# Nanobody substitutions against a DUF3052 protein

The target was a DUF3052 domain-containing protein from a Candidatus Saccharibacteria bacterium.

Target sequence: MARYSDKSLVNKLGLKTDMTSMFLHAPDEYYEALGIPVQLSDVKQYEFMHAFFTDKSRMAKEAPILVRNLADKGMLWISWPKKSAQKIVPSDITEQDLRDIFLPLGVVDIKVCAVTDVWSGLKFTWRKK

Starting nanobody, numbered sequentially along the chain: DVQLVESGGGSVQAGGSLRLSCAASGRGFRIQSMAWFRQAPGKEREFVVAISWSTGSTSYADSVKGRFTISVDNAKDTVYLQMNSLKPEDTAVYYCAAKALDPRTGLFEMYWGLGTQVTVSS

Computed backbone of the complex, before any changes:
């Protein structure tokens, strides 16, 4: 029965069970929605990364670290609170802030989606050429 | 370097409990997550549980859900594994692992403890 897997967060994000992955600052609801145990691999770079931020200054400081650890064809998902969730999870981050911070590091945004009821996500990959 | 020292292993009857500890030490490294793995004789090392250092979020292997609980003591840089309702199948060497940022390279590195033996007799 594949009905629930077609709607699972794993499928939406493009996460495969054989990918090297790292989840940074991820909330409980994200792990529950994934349905896959956190993978700790002895690798230097990750095919799938997902980081959650509420503070723009922290995101700016950590962004180069995330990109340095991103594998050649890796997916880097960055999440921030939806506007509708600001009273529950206060944040100074906007979608444009993600672009302003990450695009100069050599990645480009290719997909936006809701990750959960609280969190938006923006997918980055390496810029070609 | 990050050093990981496990303790609390031992022998117990099926249905019993044990509590493992893993103390982390090191300067300049930022721990991102910690985990327990286990390896039974003749088997591959398998994931047991992980915890995010920044959020406290956890992820458990299906075989231990409801029986094992991970917790942290931030003041002591120590993670604990409370193991209840132990079964003979839980017999293994239990390894503490940490993923931490090395400030010299800017890369996340994996660090391993030496392991502690847990034996569950029927």
């Amino acid at each position: 029965m594949a009905r629930y897997s077609d709607k699972s967060l794993v499928n939406k994000l493009g996460l495969k069970t054989d990918m090297t992955s790292m989840f940074l600052h991820a909330p409980d609801e994200y792990y529950e929605a994934l349905g896959i145990p956190v993978q700790l691999s002895d690798v230097k770079q990750y095919e799938f990364m997902h980081a959650f931020f509420t503070d723009k200054s922290r995101m700016a400081k950590e962004a180069p670290i995330l990109v340095r650890n991103l594998a050649d064809k890796g997916m880097l998902w960055i999440s921030w609170p939806k506007k509708s969730a600001q009273k529950i999870v206060p944040s100074d981050i906007t979608e444009q802030d993600l672009r302003d911070i990450f695009l100069p590091l050599g990645v480009v945004d290719i997909k936006v989606c809701a990750v959960t009821d609280v969190w938006s996500g923006l997918k980055f990959t390496w810029r070609k050429k | 370097d990050v050093q990981l020292v496990e303790s609390g292993g031992g022998s117990v009857q099926a249905g019993g409990s044990l509590r493992l500890s893993c103390a982390a030490s090191g300067r300049g490294f930022r721990i991102q997550s910690m985990a327990w793995f286990r390896q039974a004789p003749g088997k591959e090392r398998e994931f047991v549980v992980a915890i995010s250092w920044s959020t406290g979020s956890t992820s458990y292997a299906d075989s231990v859900k409801g029986r094992f609980t991970i917790s942290v003591d931030n003041a002591k840089d120590t993670v604990y594994l409370q193991m209840n309702s132990l079964k003979p199948e839980d017999t293994a060497v239990y390894y503490c692992a940490a993923k931490a940022l090395d400030p010299r390279t800017g890369l996340f590195e994996m660090y391993w403890g030496l392991g502690t033996q847990v034996t569950v007799s029927s």

All structures and binding effects described here come from computation, not from measurement.

## 1. Ser54→Thr and Gly56→Phe

In the nanobody's CDR2, Ser54 hydrogen-bonded to target His25, while Gly56 made no lasting contact. Per the model, Ser54→Thr with Gly56→Phe probably impaired recognition of the target. The variant could not be placed reliably. Added bulk or the loss of glycine's flexibility may have disturbed the loop.

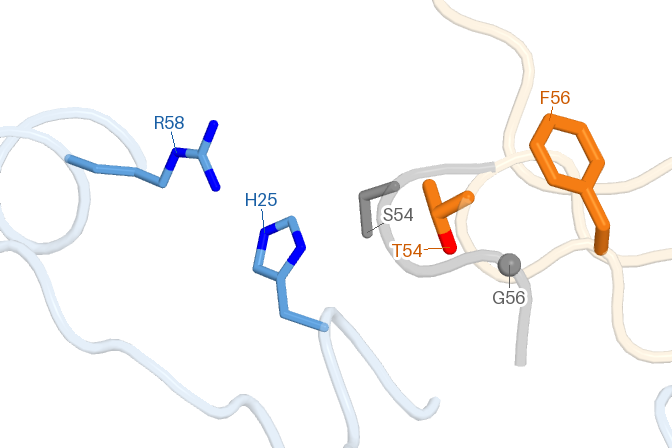
Ser54→Thr and Gly56→Phe near target His25 and Arg58, with old side chains gray, new ones orange and target residues blue. Each close-up shows one of several predicted models, with close polar atoms joined by dashes; some don't hold up in repeat predictions, and the text doesn't count them.

## 2. Ser33→Lys and Ser59→Pro

Ser33 in CDR1 grazed target Leu40; Ser59 in CDR2 lay against target Pro37 and Val38, hydrogen-bonding to the latter's backbone. With lysine and proline in place, predicted binding fell sharply. No dependable binding mode emerged. Lysine would bring charge to a hydrophobic spot and proline could distort the backbone, so either might have been responsible.

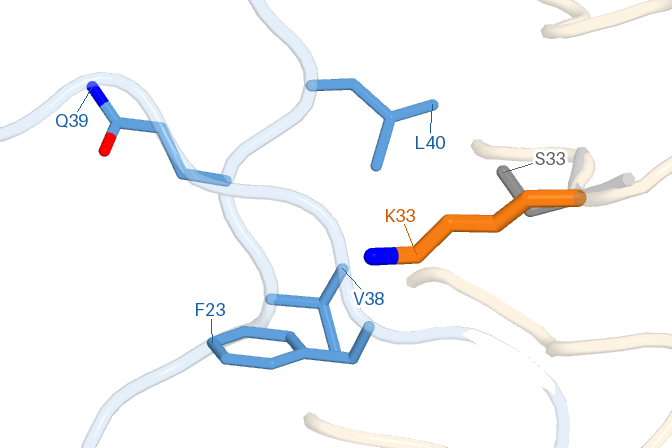
Ser33→Lys, overlaid on the earlier pose, near target Phe23, Val38 and Leu40.

## 3. Ala50→Met and Met110→Ile

Ala50 in CDR2 touched target Val38, and Met110 in CDR3 rested on target Leu40, Ser41 and Asp42. Together, Ala50→Met and Met110→Ile were classed as strongly affinity-reducing in the prediction. The pose became uncertain. Both new residues are hydrophobic, which suggests a problem of shape: too much length at 50, or branching at 110.

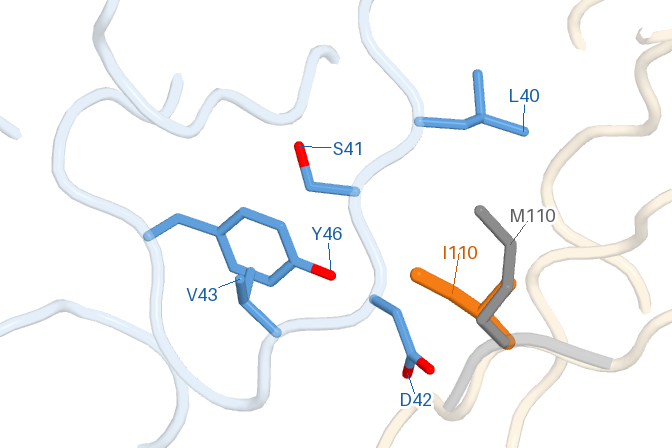
Met110→Ile, overlaid on the earlier pose, beside target Leu40, Ser41 and Asp42.

## 4. Thr55→Glu

Thr55 in CDR2 leaned on target His25 and hydrogen-bonded to the backbone of target Ala26. The Thr55→Glu variant was predicted to bind far less strongly. It found no convincing position on the target. A long, charged side chain was probably a poor replacement for a compact one fitted against this loop.

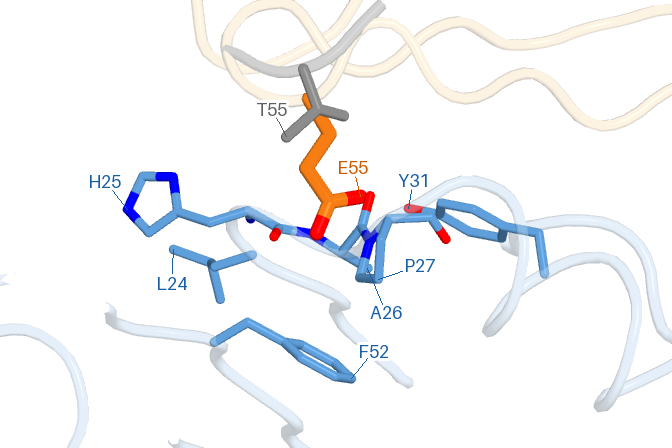
Thr55→Glu, overlaid on the earlier pose, near target His25, Ala26 and Pro27.

## 5. Ser33→Thr and Glu109→Asn

Ser33 only brushed target Leu40, whereas Glu109 in CDR3 formed a salt bridge with target Lys44. The calculation marked Ser33→Thr with Glu109→Asn as a much worse binder. Its placement was unreliable. Neutral asparagine cannot form the salt bridge, but that pairing was also absent from the final design, so crowding by threonine remained a possible cause.

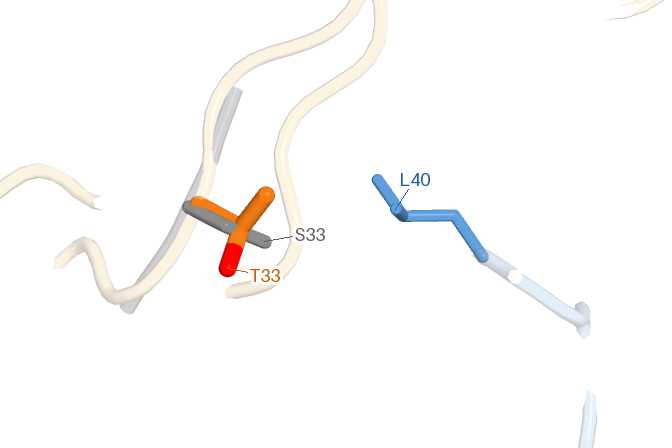
Ser33→Thr, overlaid on the earlier pose, beside target Leu40.

## 6. Ala35→Val

Ala35, at the end of CDR1, sat against target Leu40. Ala35→Val made for a far worse predicted binder. The model could not settle on a complex. Valine adds just two methyl groups, so there was probably little spare room beneath the leucine.

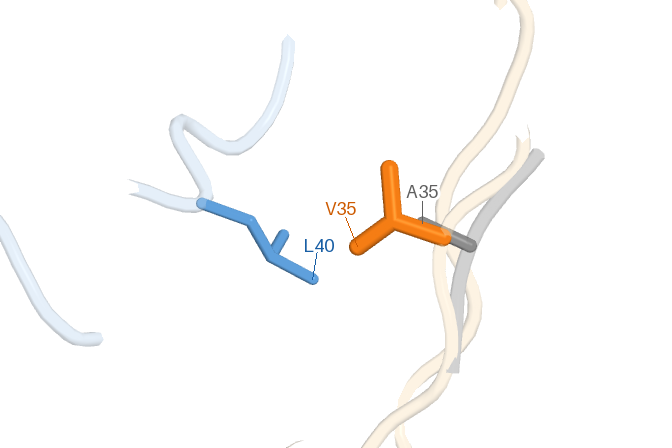
Ala35→Val, overlaid on the earlier pose, beside target Leu40.

## 7. Ser59→His and Lys99→Gln

Ser59 contacted target Pro37 and Val38. Lys99 in CDR3 lay along target Met22 and hydrogen-bonded to target Tyr46 and the Ser41 backbone. According to the model, Ser59→His with Lys99→Gln probably enhanced recognition, and this became the best design so far.

His59 gave up the backbone hydrogen bond but packed against target Tyr31 and Val38. Gln99 kept the Met22 and Tyr46 contacts, lost the Ser41 bond and reached Leu40. Elsewhere, binder Phe47 met target Gln39, and binder Arg30 no longer sat close to the like charge of target Arg58. A ring at 59 and a neutral hydrogen-bonding group at 99 plausibly suited this largely hydrophobic surface, though their contributions could not be separated.

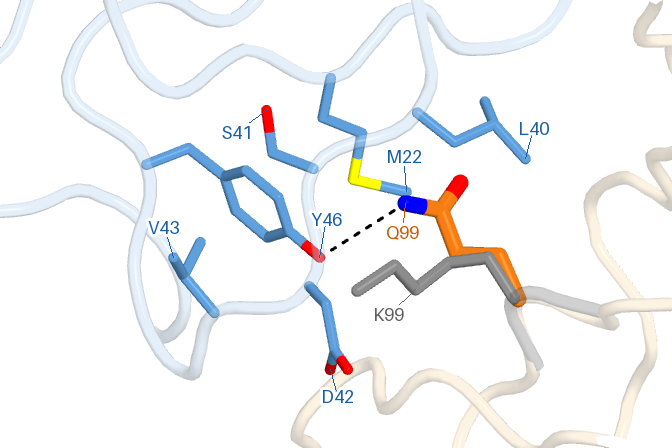
Lys99→Gln among target Met22, Leu40, Ser41 and Tyr46.

## 8. Ser57→Leu and Met110→Asn

Ser57 in CDR2 hydrogen-bonded to the backbone of target Ala26 and Asp28 and nestled against Pro27, Asp28 and Tyr31. Met110 covered target Leu40 and Asp42. With leucine at 57 and asparagine at 110, computed binding dropped steeply.

Leu57 merely skimmed target residues 25–27, while Asn110 exchanged its packing for a hydrogen bond to the target Ser41 backbone. Binder Arg30 also lost its salt bridge to target Glu62. The pair probably put a greasy group where a hydroxyl fitted, and a polar one where hydrophobic cover was useful.

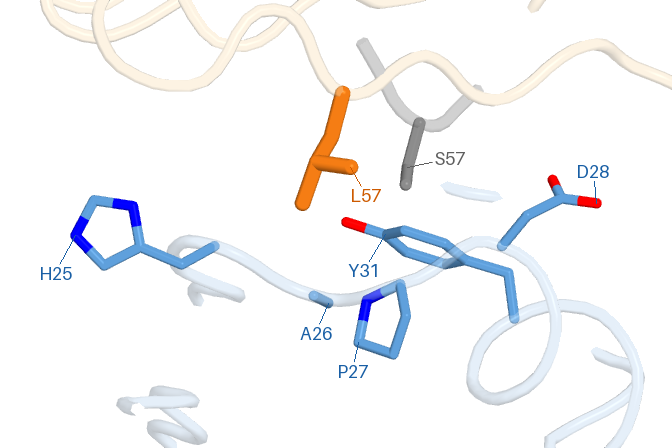
Ser57→Leu beside target Ala26, Pro27, Asp28 and Tyr31.

## 9. Ser52→Phe and Gly106→Leu

Ser52 in CDR2 hardly reached target His25, and Gly106 in CDR3 made a backbone hydrogen bond to target Asn69. The prediction classed Ser52→Phe with Gly106→Leu as affinity-enhancing, and both were carried forward.

Phe52 packed against target Tyr31, Val38 and Leu40, while Leu106 simply kept the backbone bond. Binder Gln99 regained the bond to target Ser41, although binder Thr55 and Ser57 lost theirs to Ala26. Filling a hydrophobic patch with an aromatic ring was the likeliest explanation, but neither substitution was tested alone.

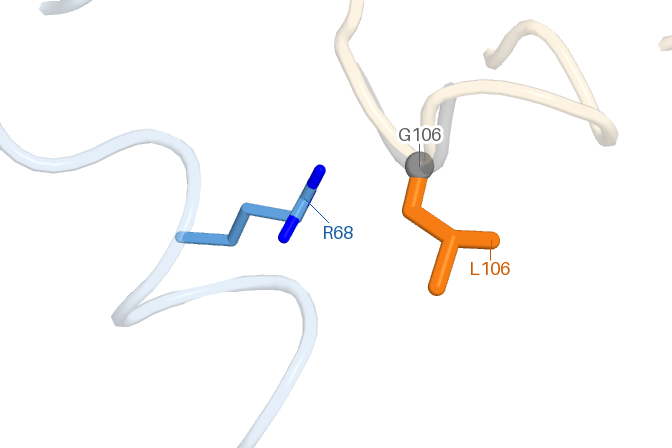
Gly106→Leu beside target Arg68.

## 10. Ser57→Lys and Leu101→Val

Ser57 now hydrogen-bonded to target Asp28, and Leu101 in CDR3 touched target Ile65. The variant carrying Ser57→Lys and Leu101→Val was expected to bind much less strongly. No trustworthy pose was found. Despite its complementary charge, lysine may have been too long for the serine's place, and valine may have covered Ile65 less well.

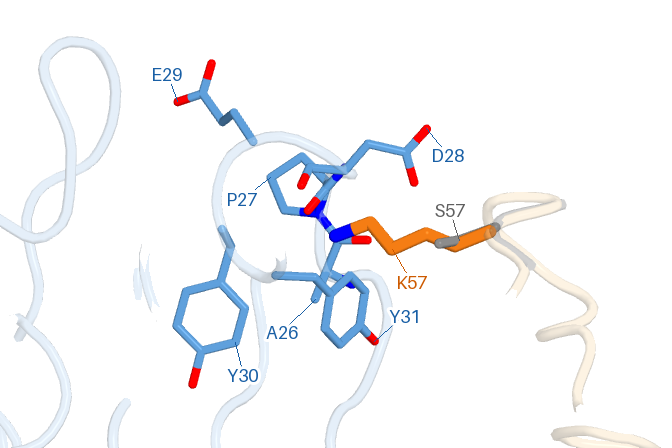
Ser57→Lys, overlaid on the earlier pose, near target Asp28, Glu29 and Tyr31.

## 11. His59→Met and Leu101→Val

His59 lay against target Tyr31 and Val38, and Leu101 against target Ile65. His59→Met with Leu101→Val came out as a far worse binder in the model.

Met59 kept both partners and added target Gln39, Val101 still reached Ile65, and binder Phe52 slipped off target Val38. These small shifts hardly explained the size of the loss. Valine at 101 was shared with the previous variant, which made it a suspect without isolating it.

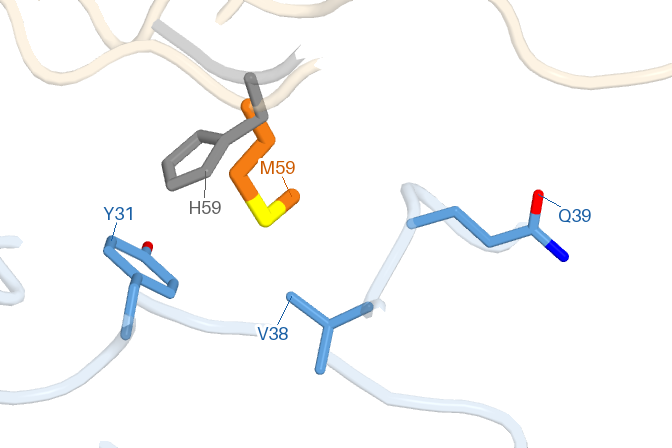
His59→Met beside target Tyr31, Val38 and Gln39.

## 12. Ala50→Gly and Leu106→Phe

Ala50 by now touched target Leu40, while Leu106 bonded to target Asn69 through its backbone. Ala50→Gly with Leu106→Phe made for an essentially unchanged predicted binder, and neither was kept.

Gly50 lost its contact, whereas Phe106 retained the hydrogen bond and gained packing on target Ile65. The two effects may have cancelled, or both may have been minor.

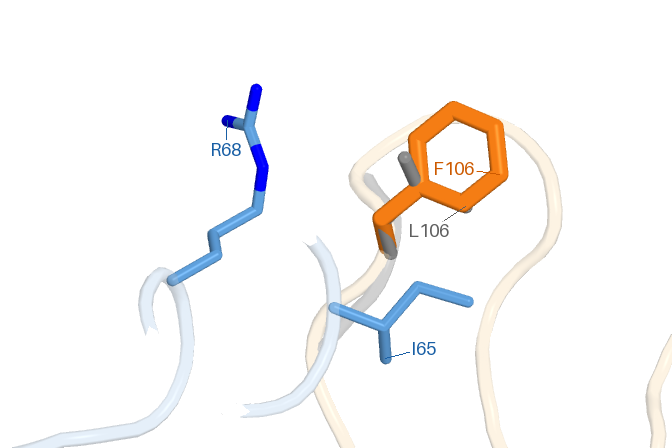
Leu106→Phe near target Ile65 and Arg68.

## 13. Ser33→Asn

In the best design so far, Ser33 packed against target Leu40. Per the model, Ser33→Asn probably left recognition intact, and serine stayed.

Asn33 held the same contact, although binder Arg30 lost its salt bridge to target Glu62 and binder Gln32 its hydrogen bond to the target Phe23 backbone. Position 33 apparently tolerated a modest, neutral replacement, and those two polar links seemed dispensable.

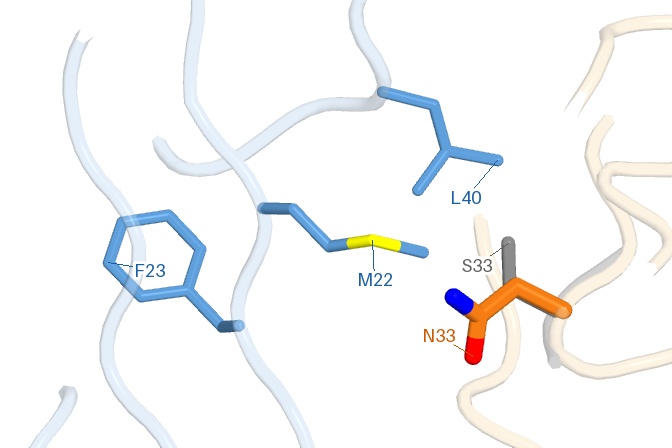
Ser33→Asn near target Met22, Phe23 and Leu40.

## 14. Leu107→Glu and Phe108→Leu

In CDR3, Leu107 rested on target Arg68 and Asn69. Phe108 sat among target Met22, Leu24, Ile65 and Asn69, with a backbone hydrogen bond to the last. With glutamate at 107 and leucine at 108, predicted binding fell heavily.

The complex was no longer well defined. Leucine probably underfilled the ring's hydrophobic site, and any attraction between glutamate and Arg68 may not have repaid the lost packing.

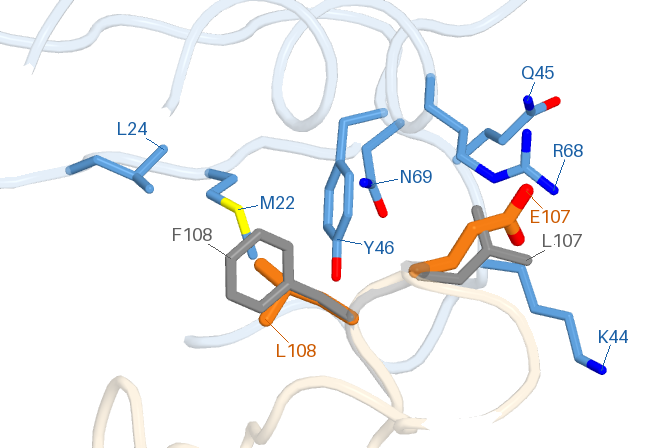
Phe108→Leu and Leu107→Glu, overlaid on the earlier pose, near target Met22, Leu24, Arg68 and Asn69.

## 15. Ser54→Asp

Ser54 still hydrogen-bonded to target His25. Ser54→Asp was classed as affinity-enhancing by the model and was retained.

Asp54 hydrogen-bonded to both the side chain and backbone of His25 and also packed against it. Binder Gln32 and Gln99 lost their bonds to the backbone of target Phe23 and Ser41, respectively. The short carboxylate probably gripped the histidine more fully than a hydroxyl could.

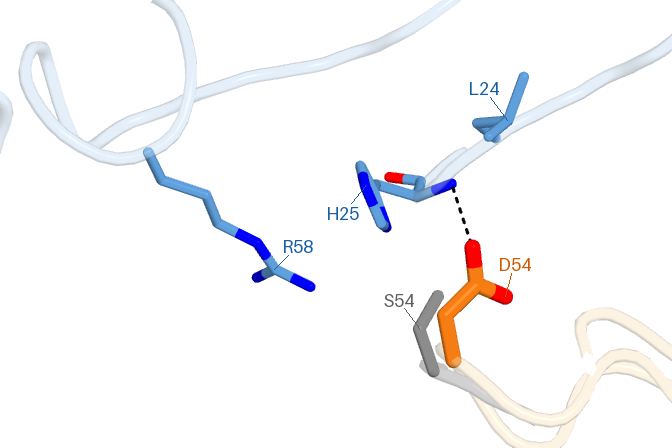
Ser54→Asp beside target Leu24, His25 and Arg58.

## What the target wants from a binder

The best design overall carried Ser52→Phe, Ser54→Asp, Ser59→His, Lys99→Gln and Gly106→Leu. It was predicted to bind far better than the starting nanobody, with a confidently modelled interface.

Final sequence: DVQLVESGGGSVQAGGSLRLSCAASGRGFRIQSMAWFRQAPGKEREFVVAIFWDTGSTHYADSVKGRFTISVDNAKDTVYLQMNSLKPEDTAVYYCAAQALDPRTLLFEMYWGLGTQVTVSS

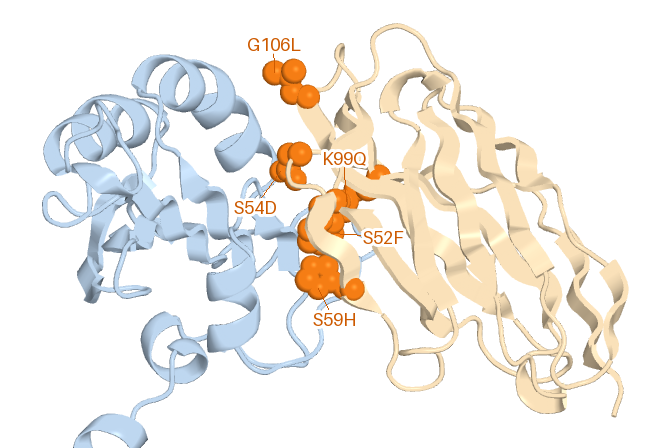
The final complex, with the target pale blue, the binder pale orange and the substituted side chains as orange spheres.

The predictions favored covering two hydrophobic areas. Around target Tyr31, Val38 and Leu40, that meant rings at binder positions 52 and 59, small residues at 35 and 50, and methionine at 110. Around target Met22, Leu24 and Ile65, it meant Phe108 and Leu101, with Leu107 against target Arg68 and the CDR3 backbone bonded to Arg68 and Asn69. Binder position 106 accepted either leucine or phenylalanine.

The favored polar contacts were compact: binder Asp54 and Thr55 at target His25, Ser57 at target Asp28, and neutral Gln99 at target Tyr46.

The clearest things to avoid, each tested alone, were valine at 35 and glutamate at 55. Paired substitutions also argued, less directly, against long side chains at 57, smaller ones at 101 or 108, and replacing Met110.